# Editing a minibinder against ribonucleoside-diphosphate reductase

The target is the beta subunit of ribonucleoside-diphosphate reductase from Actinomycetota.

Target sequence: MDSSTLSQIRDLDIDDVIAYLHTDLKKLPDYTALYQRYHRQRWNAFEIDFTQDVDDWRNRMTQEERDAFTAVSAGFHHGERQVEVELPVFMLGGSEESKMFLASQVEDEARHMVFFDRFYREVVDLPGQSVQELLDSSFGYISETFVGSFGLLAYLADDLRRDPEDPVRRVRYGTSYFLWIEGVLALTVMKVTLSFCRNRGLLPGYYTGFTASCRDEARHVQSGMRFLRDSVQEDPRLLLAIHDTLRAALTVSATTSRRIPLEPLGWDLAGLQQEMMRQLWMKLSDVGISLPPDLDSMVSAIRTRS

Starting binder sequence: MIEEAVEEFEKIVDGDIDPDDLAKILRALALFKYMYRSARGDKRKRRRLRRLYRRIRKALHKALKKFFKD

All structures here are modeled, and the effects on binding are estimates that no experiment has tested.

## Helix 2 and the tail

Is predicted binding gained or reduced by changing the binder's leucine 31 to phenylalanine?

Reduced. Either side chain rests against target Phe139 from helix 2, but with the ring the binder shifts, and its Leu26, Arg27 and Leu29 leave target Leu152, Val147 and Tyr155, respectively. Those losses may outweigh the new contacts elsewhere. The starting design remains the template, the best design so far, on which each round builds.

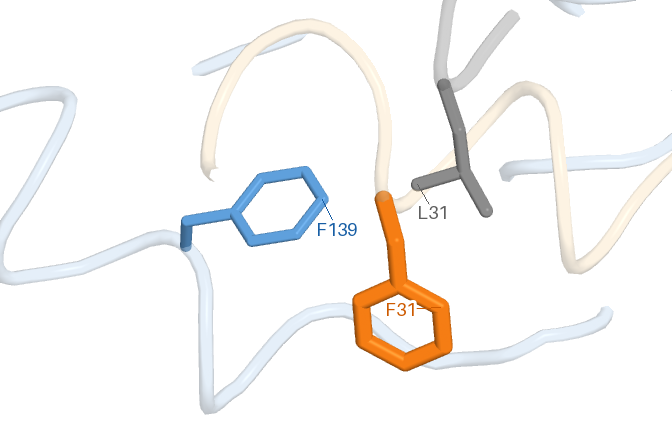
Leucine 31 to phenylalanine beside target Phe139, with the old side chain gray, the new one orange and target residues blue. Each close-up shows one of several predicted models, with close polar atoms joined by dashes; some don't hold up in repeat predictions, and the text doesn't count them.

Claim: changing phenylalanine 68 to proline makes a better binder than the template. Agree or disagree?

Disagree; it is predicted to bind worse. In the binder's tail loop, Phe68 lies against target Leu156, Arg172, Asp244 and Thr245. Proline reaches only Arg172, and binder Asp70 loses its salt bridge to that residue. Proline's short reach and rigid backbone probably fit poorly here.

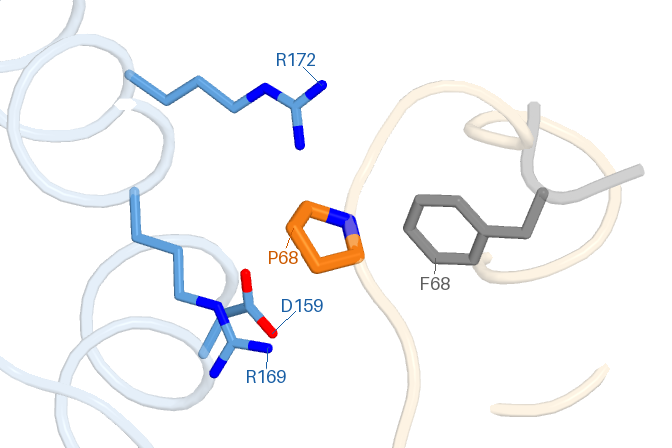
Phenylalanine 68 to proline near target Asp159, Arg169 and Arg172, with the old binder overlaid on the new pose.

## Around target Asp158 and Val252

True or false: with arginine 57 changed to lysine, the binder no longer binds as well as the template?

False; predicted binding improves. On helix 3, Arg57 pairs with target Asp159 but sits near the like charge of target Arg162. Lysine pairs with target Asp158 instead, and the binder repositions. The shorter positive side chain may suit this acidic patch better. Lys57 joins the template.

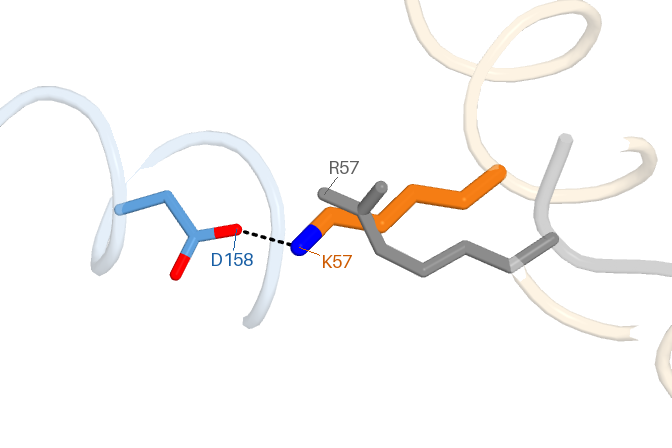
Arginine 57 to lysine beside target Asp158, with the old binder overlaid on the new pose.

If leucine 26 to alanine, tyrosine 34 to histidine and phenylalanine 68 to isoleucine went into the binder, would the complex be more or less stable?

More stable, by prediction. Ala26 keeps target Gly148 and Val252 but lets go of Thr255. His34 stays against target Phe139 without tyrosine's hydrogen bond to Asp136, and Ile68 retains only target Asp244 and Ala248 from a broader patch.

Smaller side chains may let the binder settle differently, since its Leu22, Ala23 and Arg27 now meet target Thr251, Val252 and Val147, respectively. No single edit can take the credit, and all three enter the template.

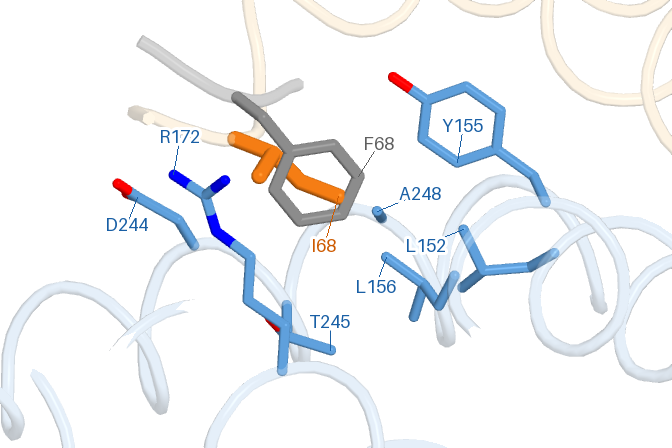
Phenylalanine 68 to isoleucine among target residues including Leu156, Arg172, Asp244 and Ala248.

I'm curious: do alanine 23 to threonine, leucine 29 to lysine and phenylalanine 67 to leucine leave the target bound more firmly than the template does?

No, far less firmly, according to the prediction. In the template, Ala23 meets target Val252, Leu29 lies against target Gly151 and Tyr155, and Phe67 grazes target Ala248 and Thr251. The variant cannot be placed reliably, so there are no new contacts to read. Burying a charge at 29 is a plausible but unconfirmed cause. The template stands.

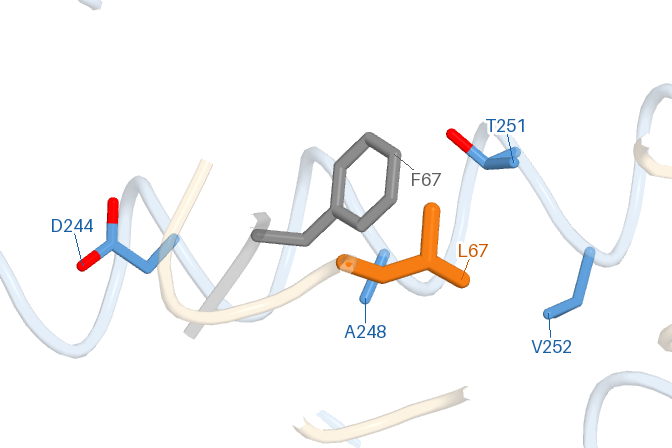
Phenylalanine 67 to leucine with target Asp244, Ala248, Thr251 and Val252.

## The edge and center of helix 2

Is binding expected to be gained or reduced by changing aspartate 20 to glutamate?

Neither; it is about unchanged. Asp20 only brushes target Thr256, in a loop, while the longer glutamate rests against it with the same charge. The closer contact brings no evident benefit, so Asp20 stays.

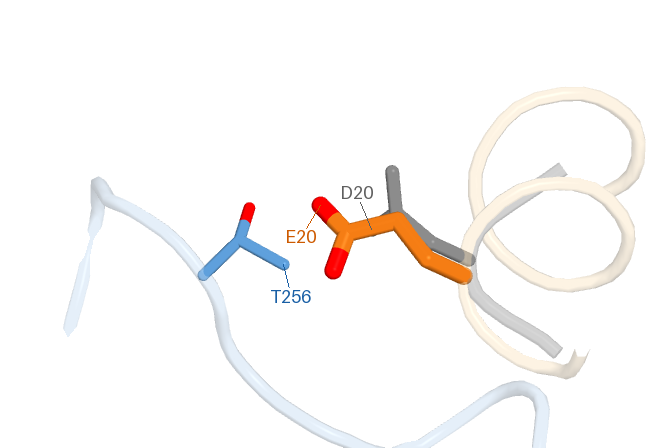
Aspartate 20 to glutamate beside target Thr256.

Claim: arginine 27 to tyrosine, alanine 30 to aspartate and lysine 33 to tyrosine together make a better binder than the template. Agree or disagree?

Disagree; modeled binding is far worse. Tyr27 keeps target Val147 but loses Glu144, and Tyr33 cannot make lysine's salt bridge to target Glu86. Asp30 gains a hydrogen bond to target Gln82, yet presses a charge against the target's nonpolar Val147 and Phe150. Any of these could contribute, and none is kept.

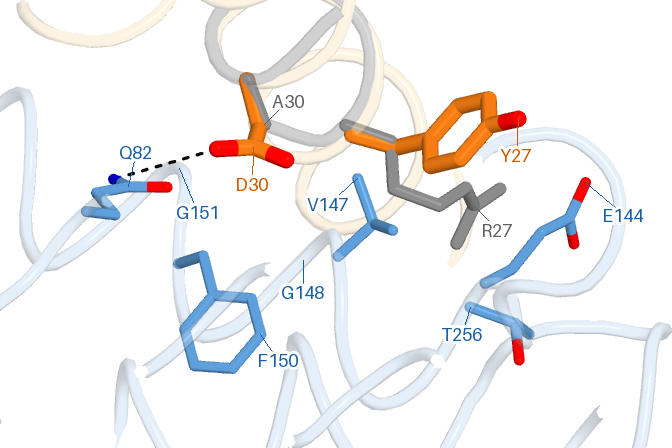
Arginine 27 to tyrosine and alanine 30 to aspartate near target Gln82, Glu144, Val147 and Phe150.

## Helix 3 and target Tyr155

True or false: with leucine 64 changed to valine, the binder no longer binds as well as the template?

True; it is predicted to bind much less well. Leu64 spans target Leu152 and Tyr155, whereas valine reaches only Tyr155. Binder Lys57 also slips off that ring. Valine is shorter and less suited to helices, which may loosen this patch despite new contacts in the tail. Leu64 stays.

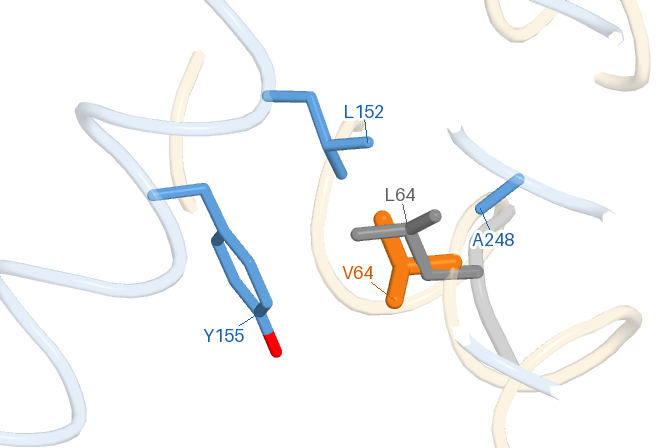
Leucine 64 to valine with target Leu152, Tyr155 and Ala248.

If leucine 60 to phenylalanine went into the binder, would the complex be more or less stable?

About equally stable in the model. Phe60 keeps leucine's contact with target Tyr155 and adds Leu152, but binder Leu29 loses Tyr155 and binder Leu64 loses Leu152. The ring seems to take over its neighbors' contacts for no net gain, and the template keeps Leu60.

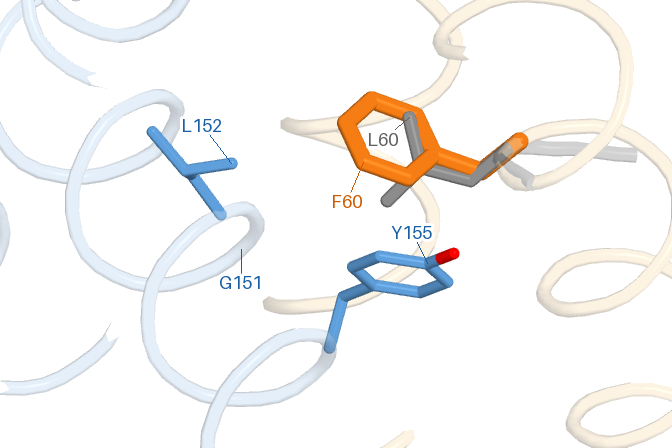
Leucine 60 to phenylalanine with target Gly151, Leu152 and Tyr155.

I'd appreciate your insight: do arginine 37 to aspartate, lysine 57 to methionine and isoleucine 68 to methionine leave the target bound more firmly?

No, the predicted hold is far weaker. Asp37 turns a like-charge encounter with target Arg81 into a salt bridge, but gives up target Val85. Met57 loses the salt bridge to target Asp158, while Met68 leaves target Ala248 and reaches Leu156, Arg172 and Thr245. The new charge pair apparently cannot offset the other changes, and all three edits are dropped.

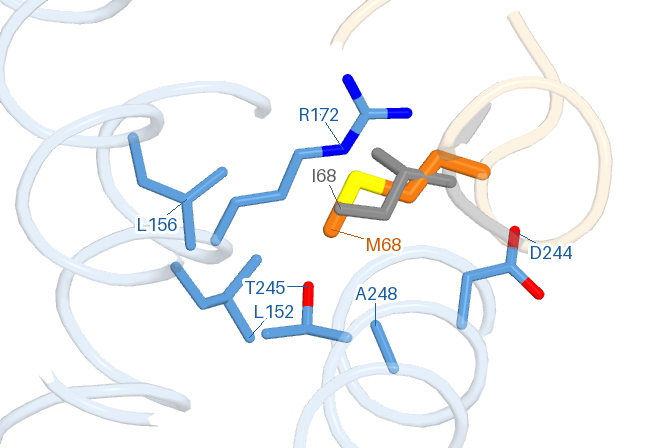
Isoleucine 68 to methionine among target residues including Leu156, Arg172, Thr245 and Ala248.

## The aromatic patches at target Phe139 and Tyr155

Is predicted binding gained or reduced by changing leucine 31 to alanine?

Greatly reduced. Leu31 lies against target Phe139, which alanine scarcely reaches. Binder Ile2 picks up a contact with that ring, but seemingly cannot replace leucine's hydrophobic cover. Leu31 stays.

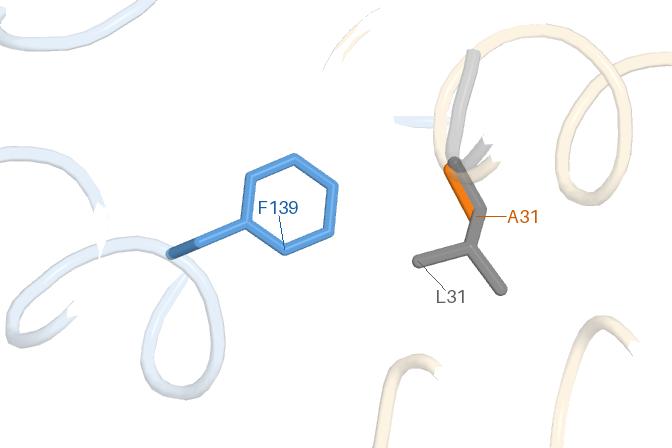
Leucine 31 to alanine beside target Phe139.

Claim: changing leucine 60 to tryptophan makes a better binder than the template. Agree or disagree?

Disagree; it is expected to bind far worse. Trp60 extends beyond target Tyr155 to Leu152 and Val252, while binder Leu29 loses Tyr155 and binder Lys57 fits less closely against target Asp158. Since phenylalanine is tolerated, the larger double ring probably exceeds the available room. The edit is discarded.

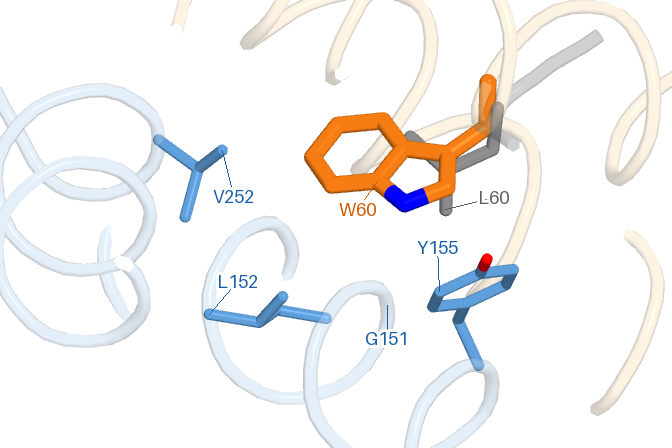
Leucine 60 to tryptophan with target Gly151, Leu152, Tyr155 and Val252.

## Across both helices and the tail

True or false: with lysine 33 to asparagine, lysine 69 to arginine and aspartate 70 to serine, the binder no longer binds as well as the template?

True; computed binding falls sharply. Asn33 loses the salt bridge to target Glu86. The two tail positions, previously without lasting contacts, gain a backbone hydrogen bond between Arg69 and target Asp244 and a contact between Ser70 and target Leu240. The missing bridge is a likely cause, though this round does not isolate it. The template is unchanged.

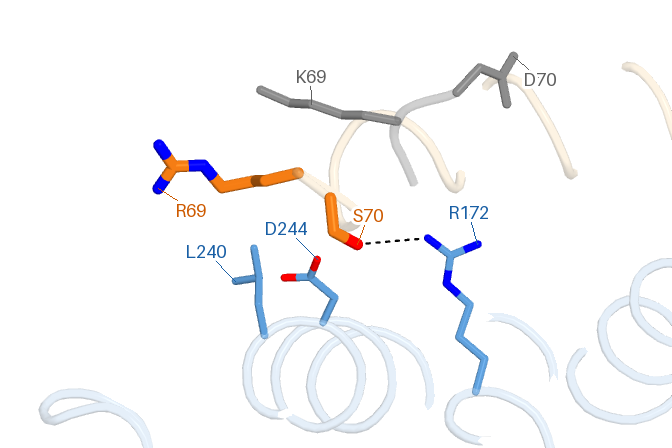
Aspartate 70 to serine and lysine 69 to arginine near target Arg172, Leu240 and Asp244, with the old binder overlaid on the new pose.

If arginine 27 to isoleucine, leucine 31 to tryptophan and phenylalanine 67 to arginine went into the binder, would the complex be more or less stable?

Far less stable, by prediction. Ile27 still meets target Glu144 and Val147, Trp31 still meets target Phe139, and position 67 remains marginal. Binder Arg37 no longer rests against target Arg81, but the contacts do little to explain so large a drop. None of the edits is retained.

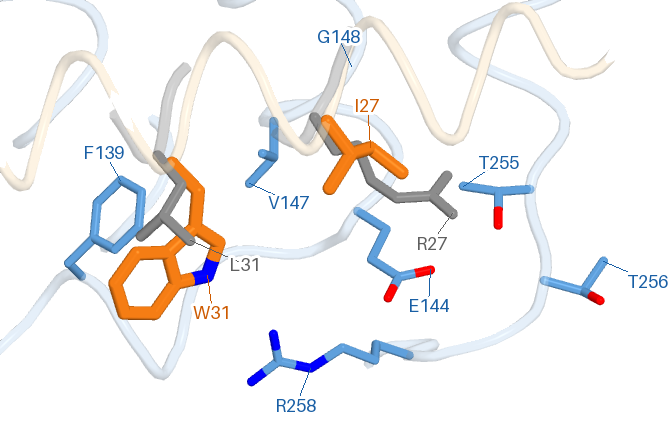
Arginine 27 to isoleucine and leucine 31 to tryptophan near target Phe139, Glu144 and Val147.

I'm curious: do alanine 26 to phenylalanine, arginine 37 to alanine and lysine 57 to arginine leave the target bound more firmly?

No, much less firmly in the model. Phe26 adds target Gly151, Leu152 and Tyr155, but binder Ala23 and Leu64 lose target Val252 and Leu152, respectively, which suggests crowding. Ala37 gives up target Val85, and Arg57 moves its salt bridge from target Asp158 back to Asp159, reversing an earlier favorable edit. Their effects cannot be separated, and the template stands.

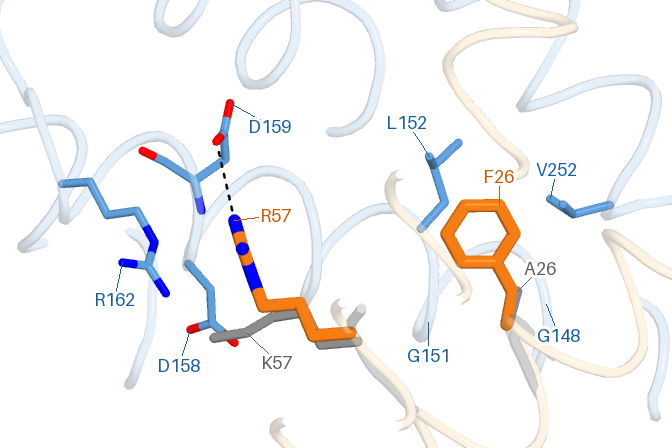
Alanine 26 to phenylalanine and lysine 57 to arginine near target Gly151, Leu152, Asp158, Asp159 and Val252.

## The whole interface

The best design carries arginine 57 to lysine, leucine 26 to alanine, tyrosine 34 to histidine and phenylalanine 68 to isoleucine. It is predicted to bind far better than the start, with a confidently modeled interface.

Final binder sequence: MIEEAVEEFEKIVDGDIDPDDLAKIARALALFKHMYRSARGDKRKRRRLRRLYRRIKKALHKALKKFIKD

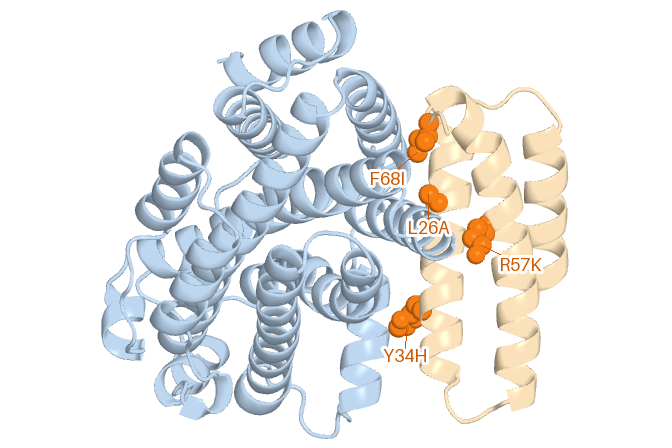
The final complex, with the target pale blue, the binder pale orange and side chains that differ from the start as orange spheres.

The predictions favor medium-sized hydrophobic side chains at the heart of this interface: binder Leu31 against target Phe139, and binder Leu29, Leu60 and Leu64 around target Tyr155. They prefer lysine to arginine at binder position 57, where lysine pairs with target Asp158.

Less certainly, since the evidence comes from grouped edits, they favor small residues at binder positions 26 and 30, histidine at 34, isoleucine at 68, arginine at 27 near target Glu144, and lysine at 33 facing target Glu86.

They argue against alanine or phenylalanine at binder position 31, valine at 64, tryptophan at 60 and proline at 68, and probably against charges at 29 and 30. In these models, a side chain that fits among its neighbors tends to serve better than one that simply touches more of the target.